# Filling a greasy groove between two strands

The edge of a β-strand offers backbone hydrogen bonds, while a hydrophobic groove needs shelter from water. This site on a DUF4402 domain-containing protein from Pseudoalteromonas poses both problems at once, here to a 94-residue minibinder. All structures and binding effects below are computed rather than measured, and may be mistaken.

Target sequence: MKCTSWFLLLMLLCIPYSKGIEIDPLNFGIIVIPDNSKPHTLVLSANNTSRSDSLHILQTGNPAKLLFENLPARKQVFFSDNAAATRLTSPYTGNYFTIDTLLYRNSVFTDEVGAVLLSVGAQISTSGNAMSYNDGAYSGLIEVTLSY

Starting binder: MSIYIYLYNDDSDDDRPPKVLQLGNAYALKVRLDGKWYMAFLVREPDEDGDPGFYYWHRLSIYEVDEDVDEDELLEAFEEVIEENADEYGEFFQ

In silico complex, binder last:
């Protein structure tokens, strides 16, 4: 009886999952913010196009590339994330960017060797708090999760 | 997953705002990046099939300059960039 219950618990705990490897970080490039009296939006697609309502884009960036391995071959897999409302920050200023959403294909099939390479873009917004931004890098860390 | 953005902000230049000139959808900027000064020349293109009020941006050129380069020098450089790019981007300069 107890051995049977332990085996059932062990089977549930052996549900496979994969943690992605970050091949490339999501990089929005270099921008100029002419005005922060209201929020302005920057969009970098998973297909590497950048656009904005008012921000000047001096140098384009690149979407993230996340590699997931050790999956069943030719299996449909699904992605989710915890990025919404996360802030991109700098240690030298209190100002920030807000992640509105990530942009990626919600579902794909793994290849013949059980791998998938996910391209991830995002939409972000300036704070709109009428305060200036300092020059430099703003960054953050978010999680993308694969399930099947 | 790590997310990065680099920012030039006119308030990061303690002494003065960056210089910006505009002709239609073309822009000329004097900006500071990592302690060095640059002239940058951009053109924007409306996102006709997507979001109203959004633009795609193309960088026509960028190069390092001295900090004391003034607006007359920026304008002269801008006029050269406009002429050099008229065949490919001239429709955006109106």
């Amino acid at each position: 009886m107890k051995c049977t219950s332990w085996f059932l618990l062990l089977m549930l705990l052996c549900i496979p999952y994969s943690k992605g490897i970050e091949i490339d970080p999501l990089n929005f490039g270099i921008i100029v913010i002419p005005d922060n009296s209201k929020p302005h939006t920057l969009v970098l697609s998973a297909n590497n196009t950048s656009r904005s309502d008012s921000l000047h884009i001096l140098q384009t960036g690149n979407p993230a590339k996340l590699l997931f391995e050790n999956l069943p071959a030719r299996k449909q897999v699904f992605f989710s994330d915890n990025a919404a409302a996360t802030r991109l920050t700098s240690p030298y200023t209190g100002n920030y960017f807000t992640i509105d959403t990530l942009l990626y294909r919600n579902s794909v099939f793994t290849d013949e060797v059980g791998a998938v390479l996910l391209s991830v873009g995002a939409q972000i917004s300036t704070s709109g708090n009428a305060m200036s931004y300092n020059d430099g890098a703003y960054s953050g860390l978010i999680e993308v999760t694969l399930s099947y | 997953m790590s997310i990065y953005i680099y920012l030039y902000n006119d308030d990061s230049d303690d002494d003065r705002p960056p210089k910006v000139l505009q002709l239609g959808n073309a822009y000329a900027l004097k900006v500071r990046l990592d302690g060095k000064w640059y002239m940058a020349f951009l053109v924007r293109e409306p996102d006709e099939d997507g979001d109203p009020g959004f633009y795609y941006w193309h960088r026509l050129s960028i190069y390092e300059v001295d900090e004391d380069v003034d607006e007359d020098e920026l304008l002269e450089a801008f006029e050269e960039v406009i002429e050099e790019n008229a065949d490919e981007y001239g429709e955006f300069f109106q």

The binder's first strand pairs with target strands on both sides, pointing M1, I3, I5 and L7 into the groove. Binder strands 3 to 5 and a loop cover a second patch, around target R51 to L58. Each variant mutates the working design, the best binder so far, and is compared with it.

## I5V and R59A

Q: What happens when I5V and R59A shorten side chains in strands 1 and 5?

A: The variant ranks lower. Valine keeps isoleucine's groove contacts and adds target I124, but alanine loses arginine's hydrogen bond to the target's L58 backbone. That loss may be the cost, though neither mutation is tested alone.

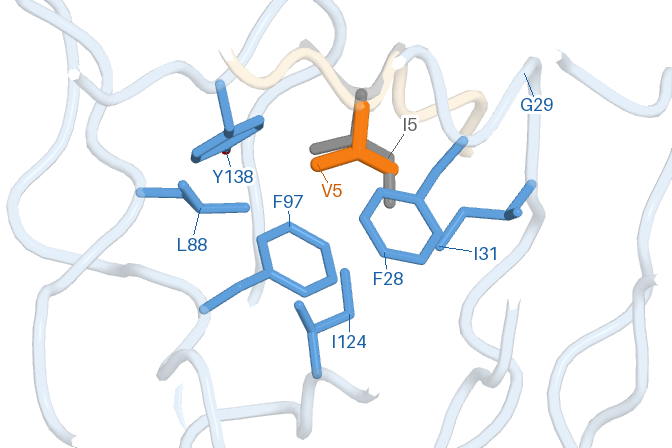
I5V near target F28, I31 and F97, with the old side chain gray, the new one orange and target residues blue. Here and below, any dashes link polar atoms that lie close in one sampled model; the description keeps to bonds found in a majority of the models.

## Y27S, F54H and Y56Q

Q: How do Y27S, F54H and Y56Q, all toward more polar residues, fare?

A: Predicted affinity decreases sharply. The original rings rest against target H56, R51 and their neighbors, and may supply important packing. The variant cannot be placed reliably, so its contacts are unknown.

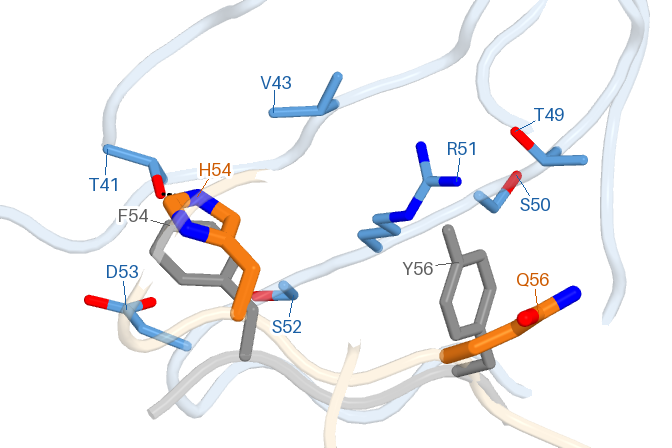
F54H and Y56Q beside target T41, T49, R51 and D53.

## M1Y, I3R and Y56E

Q: What if M1Y adds a ring while I3R and Y56E add charges?

A: The result is inferior by the score. Binder positions 1 and 3 leave their pockets around target I142, with tyrosine moving to target E22 and L141, and arginine to P25 and N27. Burying arginine's charge would probably be costly. Binder E56 only grazes target R51.

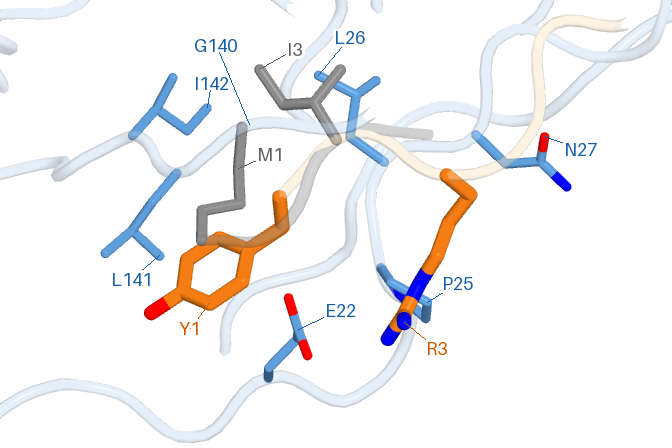
M1Y and I3R with target E22, P25, L26 and I142.

## I3L, Y8A and P52D

Q: What comes of I3L and Y8A in strand 1, plus P52D in the loop?

A: This variant ranks far higher and becomes the working design. Leucine keeps most of isoleucine's greasy neighbors, except target L88. Alanine gives up packing against target V32 and D135 but retains the backbone bond to I31. Binder D52 has no consistent partner, while S2 gains a hydrogen bond to target E22. These contacts do not readily explain so large a gain.

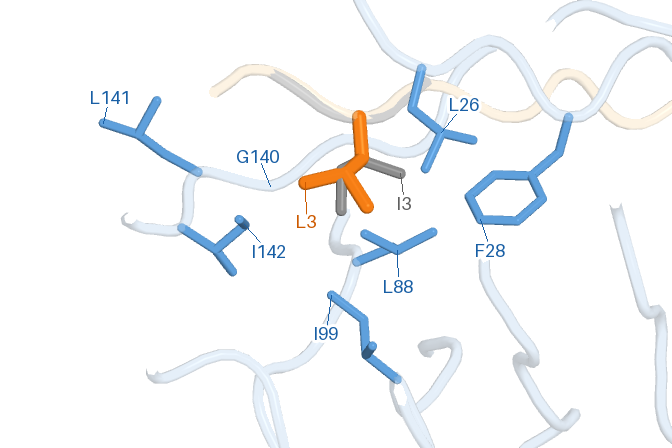
I3L among target L26, F28, L88 and I142.

## I5S and G53R

Q: Where do a small hydroxyl from I5S and a loop charge from G53R leave the design?

A: It ranks lower. Binder R53 forms a salt bridge with target D53, but serine loses isoleucine's packing against target F28, I31, F97 and Y138. The new ion pair apparently cannot repay an underfilled groove.

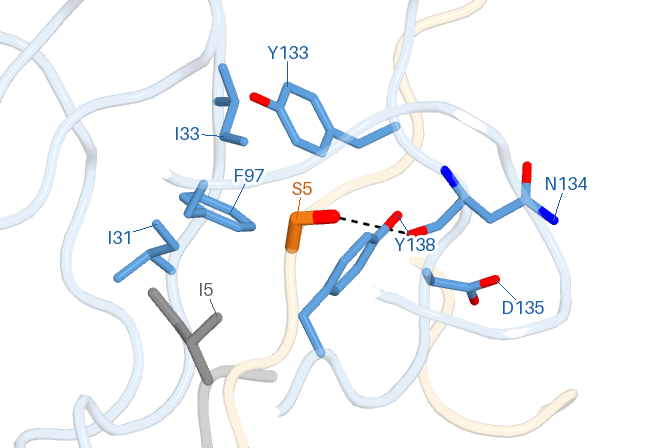
I5S near target I31, F97 and Y138, with the old binder laid onto the new pose.

## Y4Q, F54V and Y55E

Q: What is the effect of replacing aromatic rings through Y4Q, F54V and Y55E?

A: The variant is far inferior by the score, and no reliable pose emerges. In the working design, Y4 lies against target P25 and S139, F54 covers the patch around target R51, and Y55 pairs with target S52. Disturbing both patches together may be the trouble.

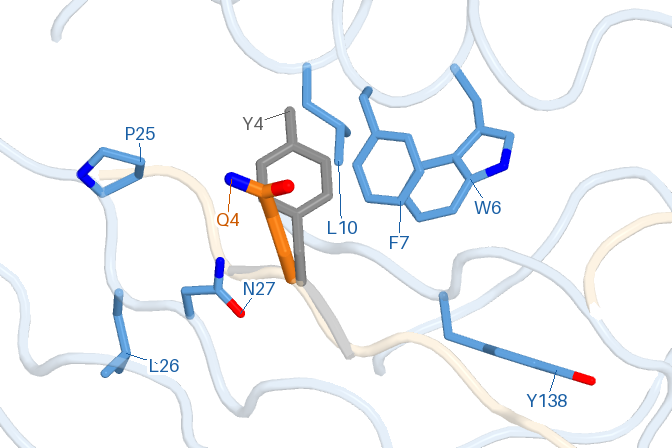
Y4Q with target P25, L26 and N27.

## S2K, Y6D and Y56E

Q: How does the binder respond to charges from S2K, Y6D and Y56E?

A: Predicted affinity decreases greatly. Binder positions 2 and 6 lose their regular contacts, including backbone bonds to target L26, G29 and I31, and E56 scarcely reaches target R51. Binder M1 also sheds packing, suggesting that the first strand loosens.

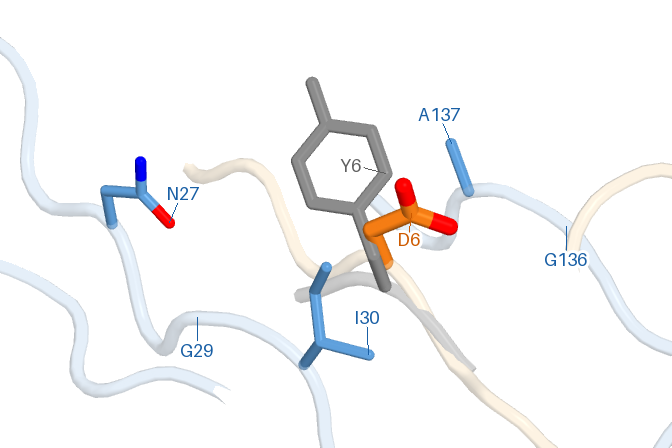
Y6D beside target G29, I30 and A137.

## I5K and Y6D

Q: What if I5K and Y6D put opposite charges side by side?

A: The pair ranks lower. The pose shifts, and neither residue keeps its packing or backbone bonds with the target. Neighbors in a strand point opposite ways, so aspartate is probably ill placed to offset a lysine facing the groove.

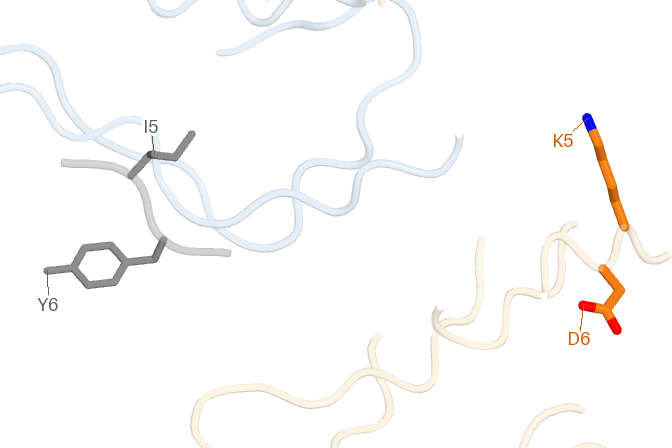
I5K and Y6D, with the old binder overlaid on the new pose and no target residue near enough to draw.

## Y6R and R32E

Q: What follows when Y6R adds an arginine and R32E reverses a charge in strand 3?

A: Predicted affinity decreases. Binder R6 takes over R32's salt bridge with target D135, and its backbone partners change from target G29 and I31 to I31 and I33. Binder M1 loses its bond to target I142. The strand seems to slip out of register.

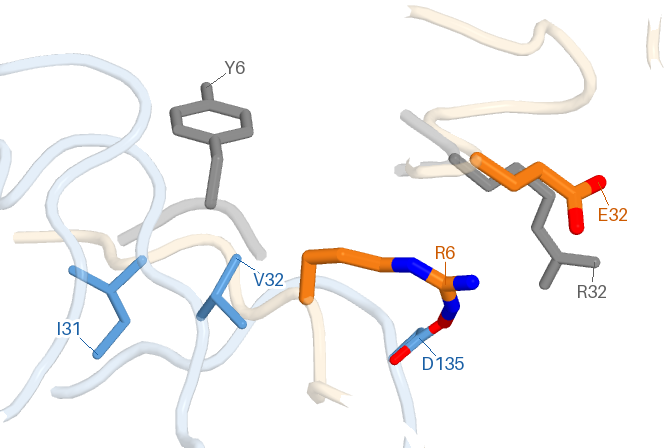
Y6R and R32E near target I31, V32 and D135, with the old binder laid onto the new pose.

## L3V, I5K and Y6D

Q: How does L3V fare alongside I5K and Y6D?

A: By the score, the combination is inferior. The binder shifts, and all three positions trade packing and backbone bonds for glancing contact. As with the earlier I5K and Y6D variant, the charges are the likelier cause.

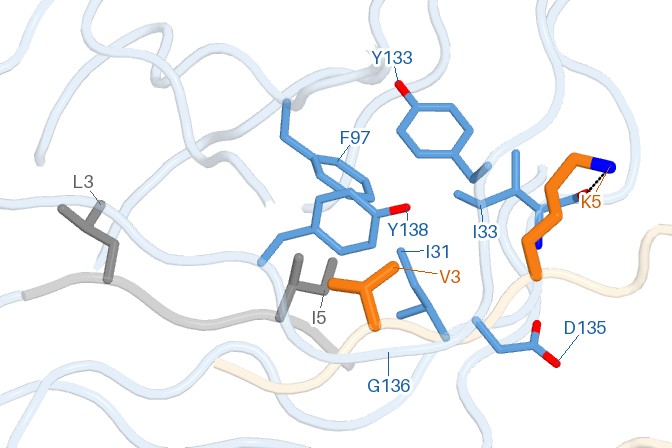
I5K and L3V near target I31, I33 and Y138, with the old binder overlaid on the new pose.

## L42V, G53Y and Y56H

Q: Away from the first strand, what do L42V, G53Y and Y56H do?

A: The variant ranks far lower. Valine largely loses leucine's contact with target L58. Binder Y53 merely brushes target D53, which binder F54 no longer packs against. Histidine stays against target R51 and adds a hydrogen bond to the S50 backbone. Looser packing may contribute, but the size of the drop is hard to explain.

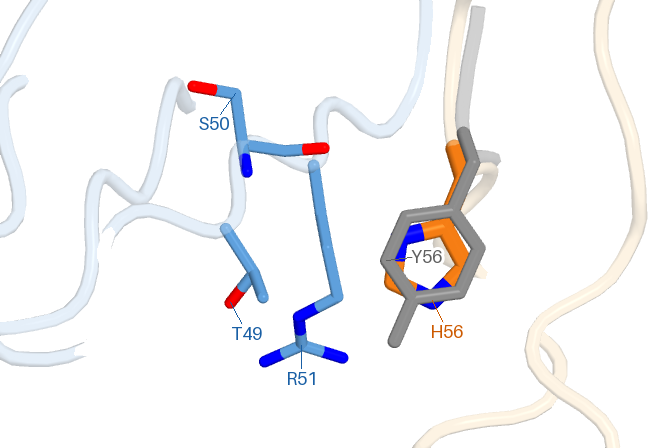
Y56H beside target T49, S50 and R51.

## S2K and L3V

Q: What happens with S2K and L3V together?

A: Predicted affinity is about unchanged, and the working design stays. Lysine loses serine's side-chain bond to target E22 but keeps the backbone bonds. Valine holds leucine's contacts and adds target L88, suggesting that this pocket accepts several aliphatic shapes.

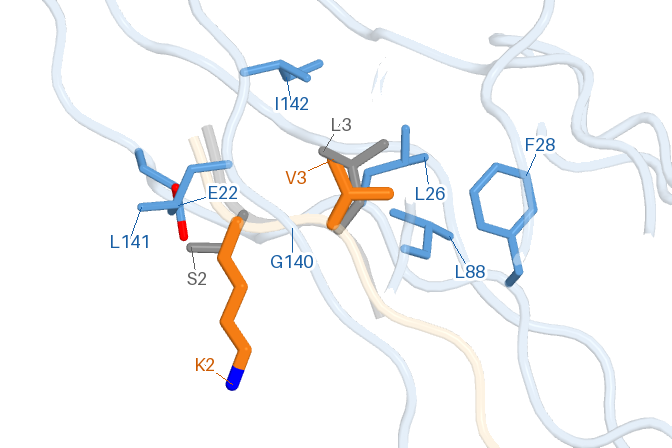
L3V and S2K with target E22, L26, F28 and L88.

## L3F, L7E and Y55F

Q: How do the bulkier L3F, charged L7E and conservative Y55F combine?

A: Together they rank lower. In a shifted pose, binder F3 moves toward target F97 and Y138, while E7 loses the pocket that leucine fills. Binder F55 keeps its backbone bond to target S52, so bulk or charge in the groove is the more plausible cause.

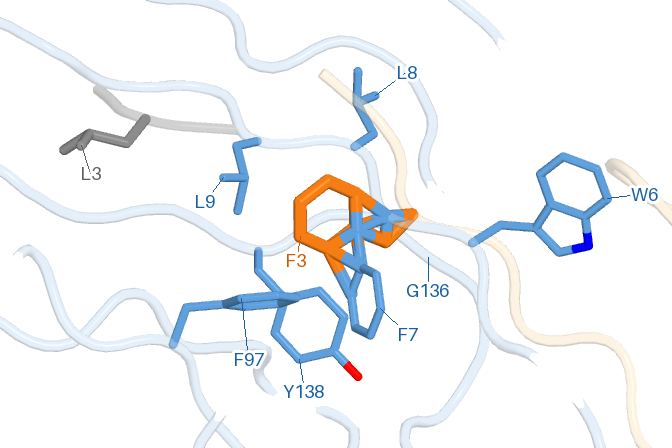
L3F near target F97 and Y138, with the old binder laid onto the new pose.

## Y4E and L42Q

Q: What do the polar replacements Y4E and L42Q bring?

A: Predicted affinity decreases. Glutamate keeps the backbone pairing but loses tyrosine's contact with target P25 and S139. Glutamine stays against target L58 and adds hydrogen bonds to H56 and I57. Such bonds compete with water and may not offset the missing ring.

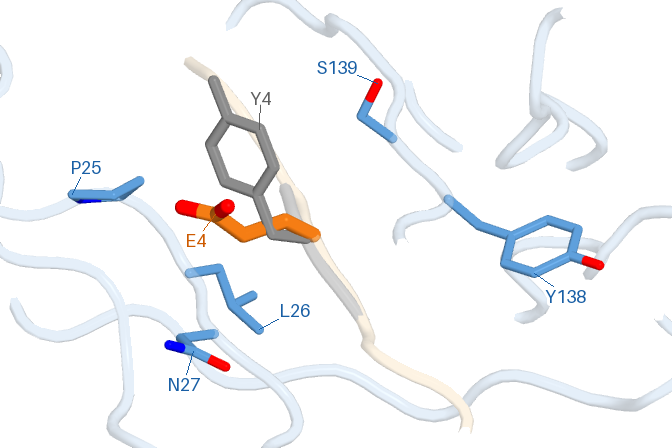
Y4E beside target P25, N27 and S139.

## S2A, L7I and Y55A

Q: Where does a variant with S2A, L7I and Y55A land?

A: It ranks about level and is not carried forward. Both alanines preserve their backbone bonds, which suggests that these side chains matter little. Isoleucine occupies much the same pocket as leucine, exchanging target Y133 for D135.

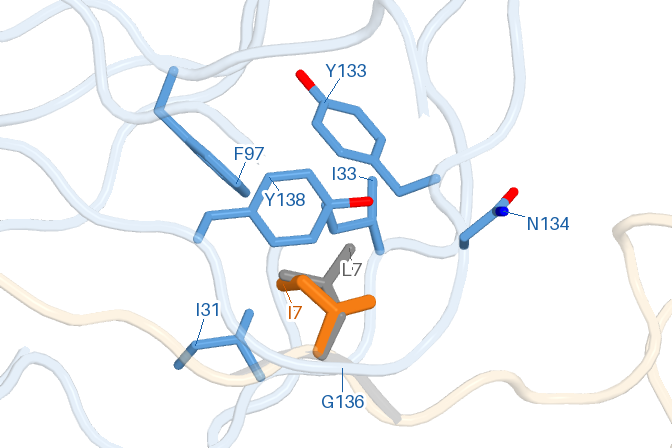
L7I among target I31, I33, F97 and Y138.

## S2K and L7V

Q: What if S2K accompanies the smaller L7V?

A: Predicted affinity increases, and both mutations join the working design. Backbone bonds persist at both positions. Valine lets go of target I31 but still nestles against I33, F97, Y133 and Y138, while binder Y4 gains a hydrogen bond to target N27. That bond also appears with S2K and L3V, which rank level, so valine's fit or its preference for strands may contribute.

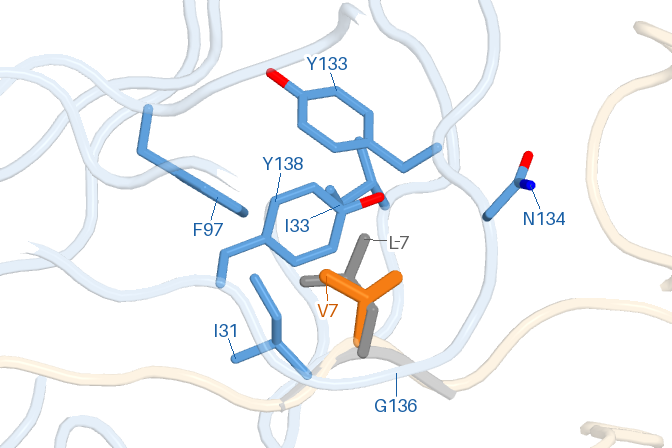
L7V among target I33, F97, Y133 and Y138.

## Y27F and W57H

Q: What results from trimming aromatic side chains with Y27F and W57H?

A: The score is essentially the same, and neither mutation is kept. Phenylalanine still meets target H56. Histidine loses packing against target L55 but preserves tryptophan's hydrogen bond to its backbone and the contacts with H56 and I57, which apparently suffices.

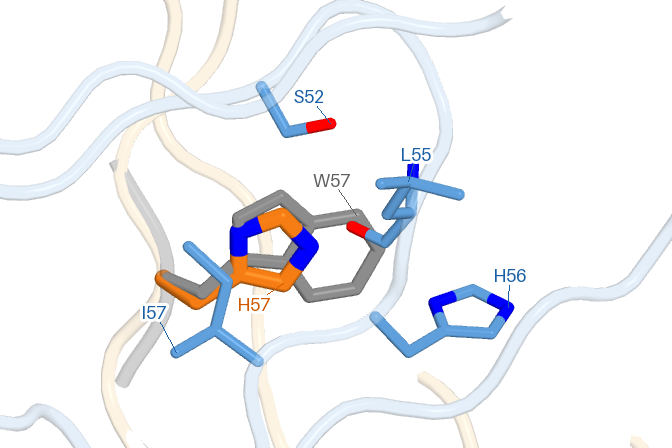
W57H beside target L55, H56 and I57.

## The design with S2K, I3L, L7V, Y8A and P52D

The best design overall carries these five mutations. It ranks far higher than the start, and its interface is predicted with confidence.

Final binder: MKLYIYVANDDSDDDRPPKVLQLGNAYALKVRLDGKWYMAFLVREPDEDGDDGFYYWHRLSIYEVDEDVDEDELLEAFEEVIEENADEYGEFFQ

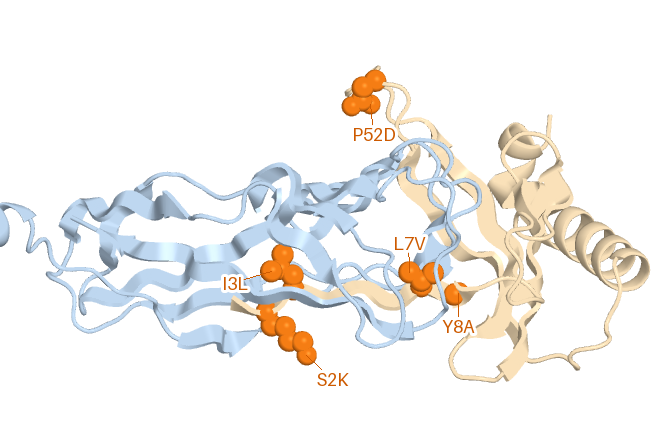
The final complex, with the target pale blue, the binder pale orange and the mutated side chains as orange spheres.

## What this target wants

The predictions favor a first strand paired in register along both edges, with hydrophobic side chains facing the groove. In the binder, that means methionine at 1, isoleucine at 5 and branched aliphatic residues at 3 and 7, where the best design has leucine and valine. Tyrosines at 4 and 6 add packing on the other face. Positions 2, 8 and 55 act mainly through their backbones and tolerate alanine.

At the second patch, the favored designs keep binder F54 and Y56 against target R51, with acidic loop residues nearby. In the final model, binder D47 and D52 both form salt bridges with it. Rings at binder 27 and 57 meet target H56, while binder L42 and R59 sit by target L58.

Since mutations are tested in groups, individual blame remains an inference. Still, the predictions argue against charged or small polar residues in the groove, charges at binder 4 and 6, and giving up packing in exchange for an extra hydrogen bond or salt bridge.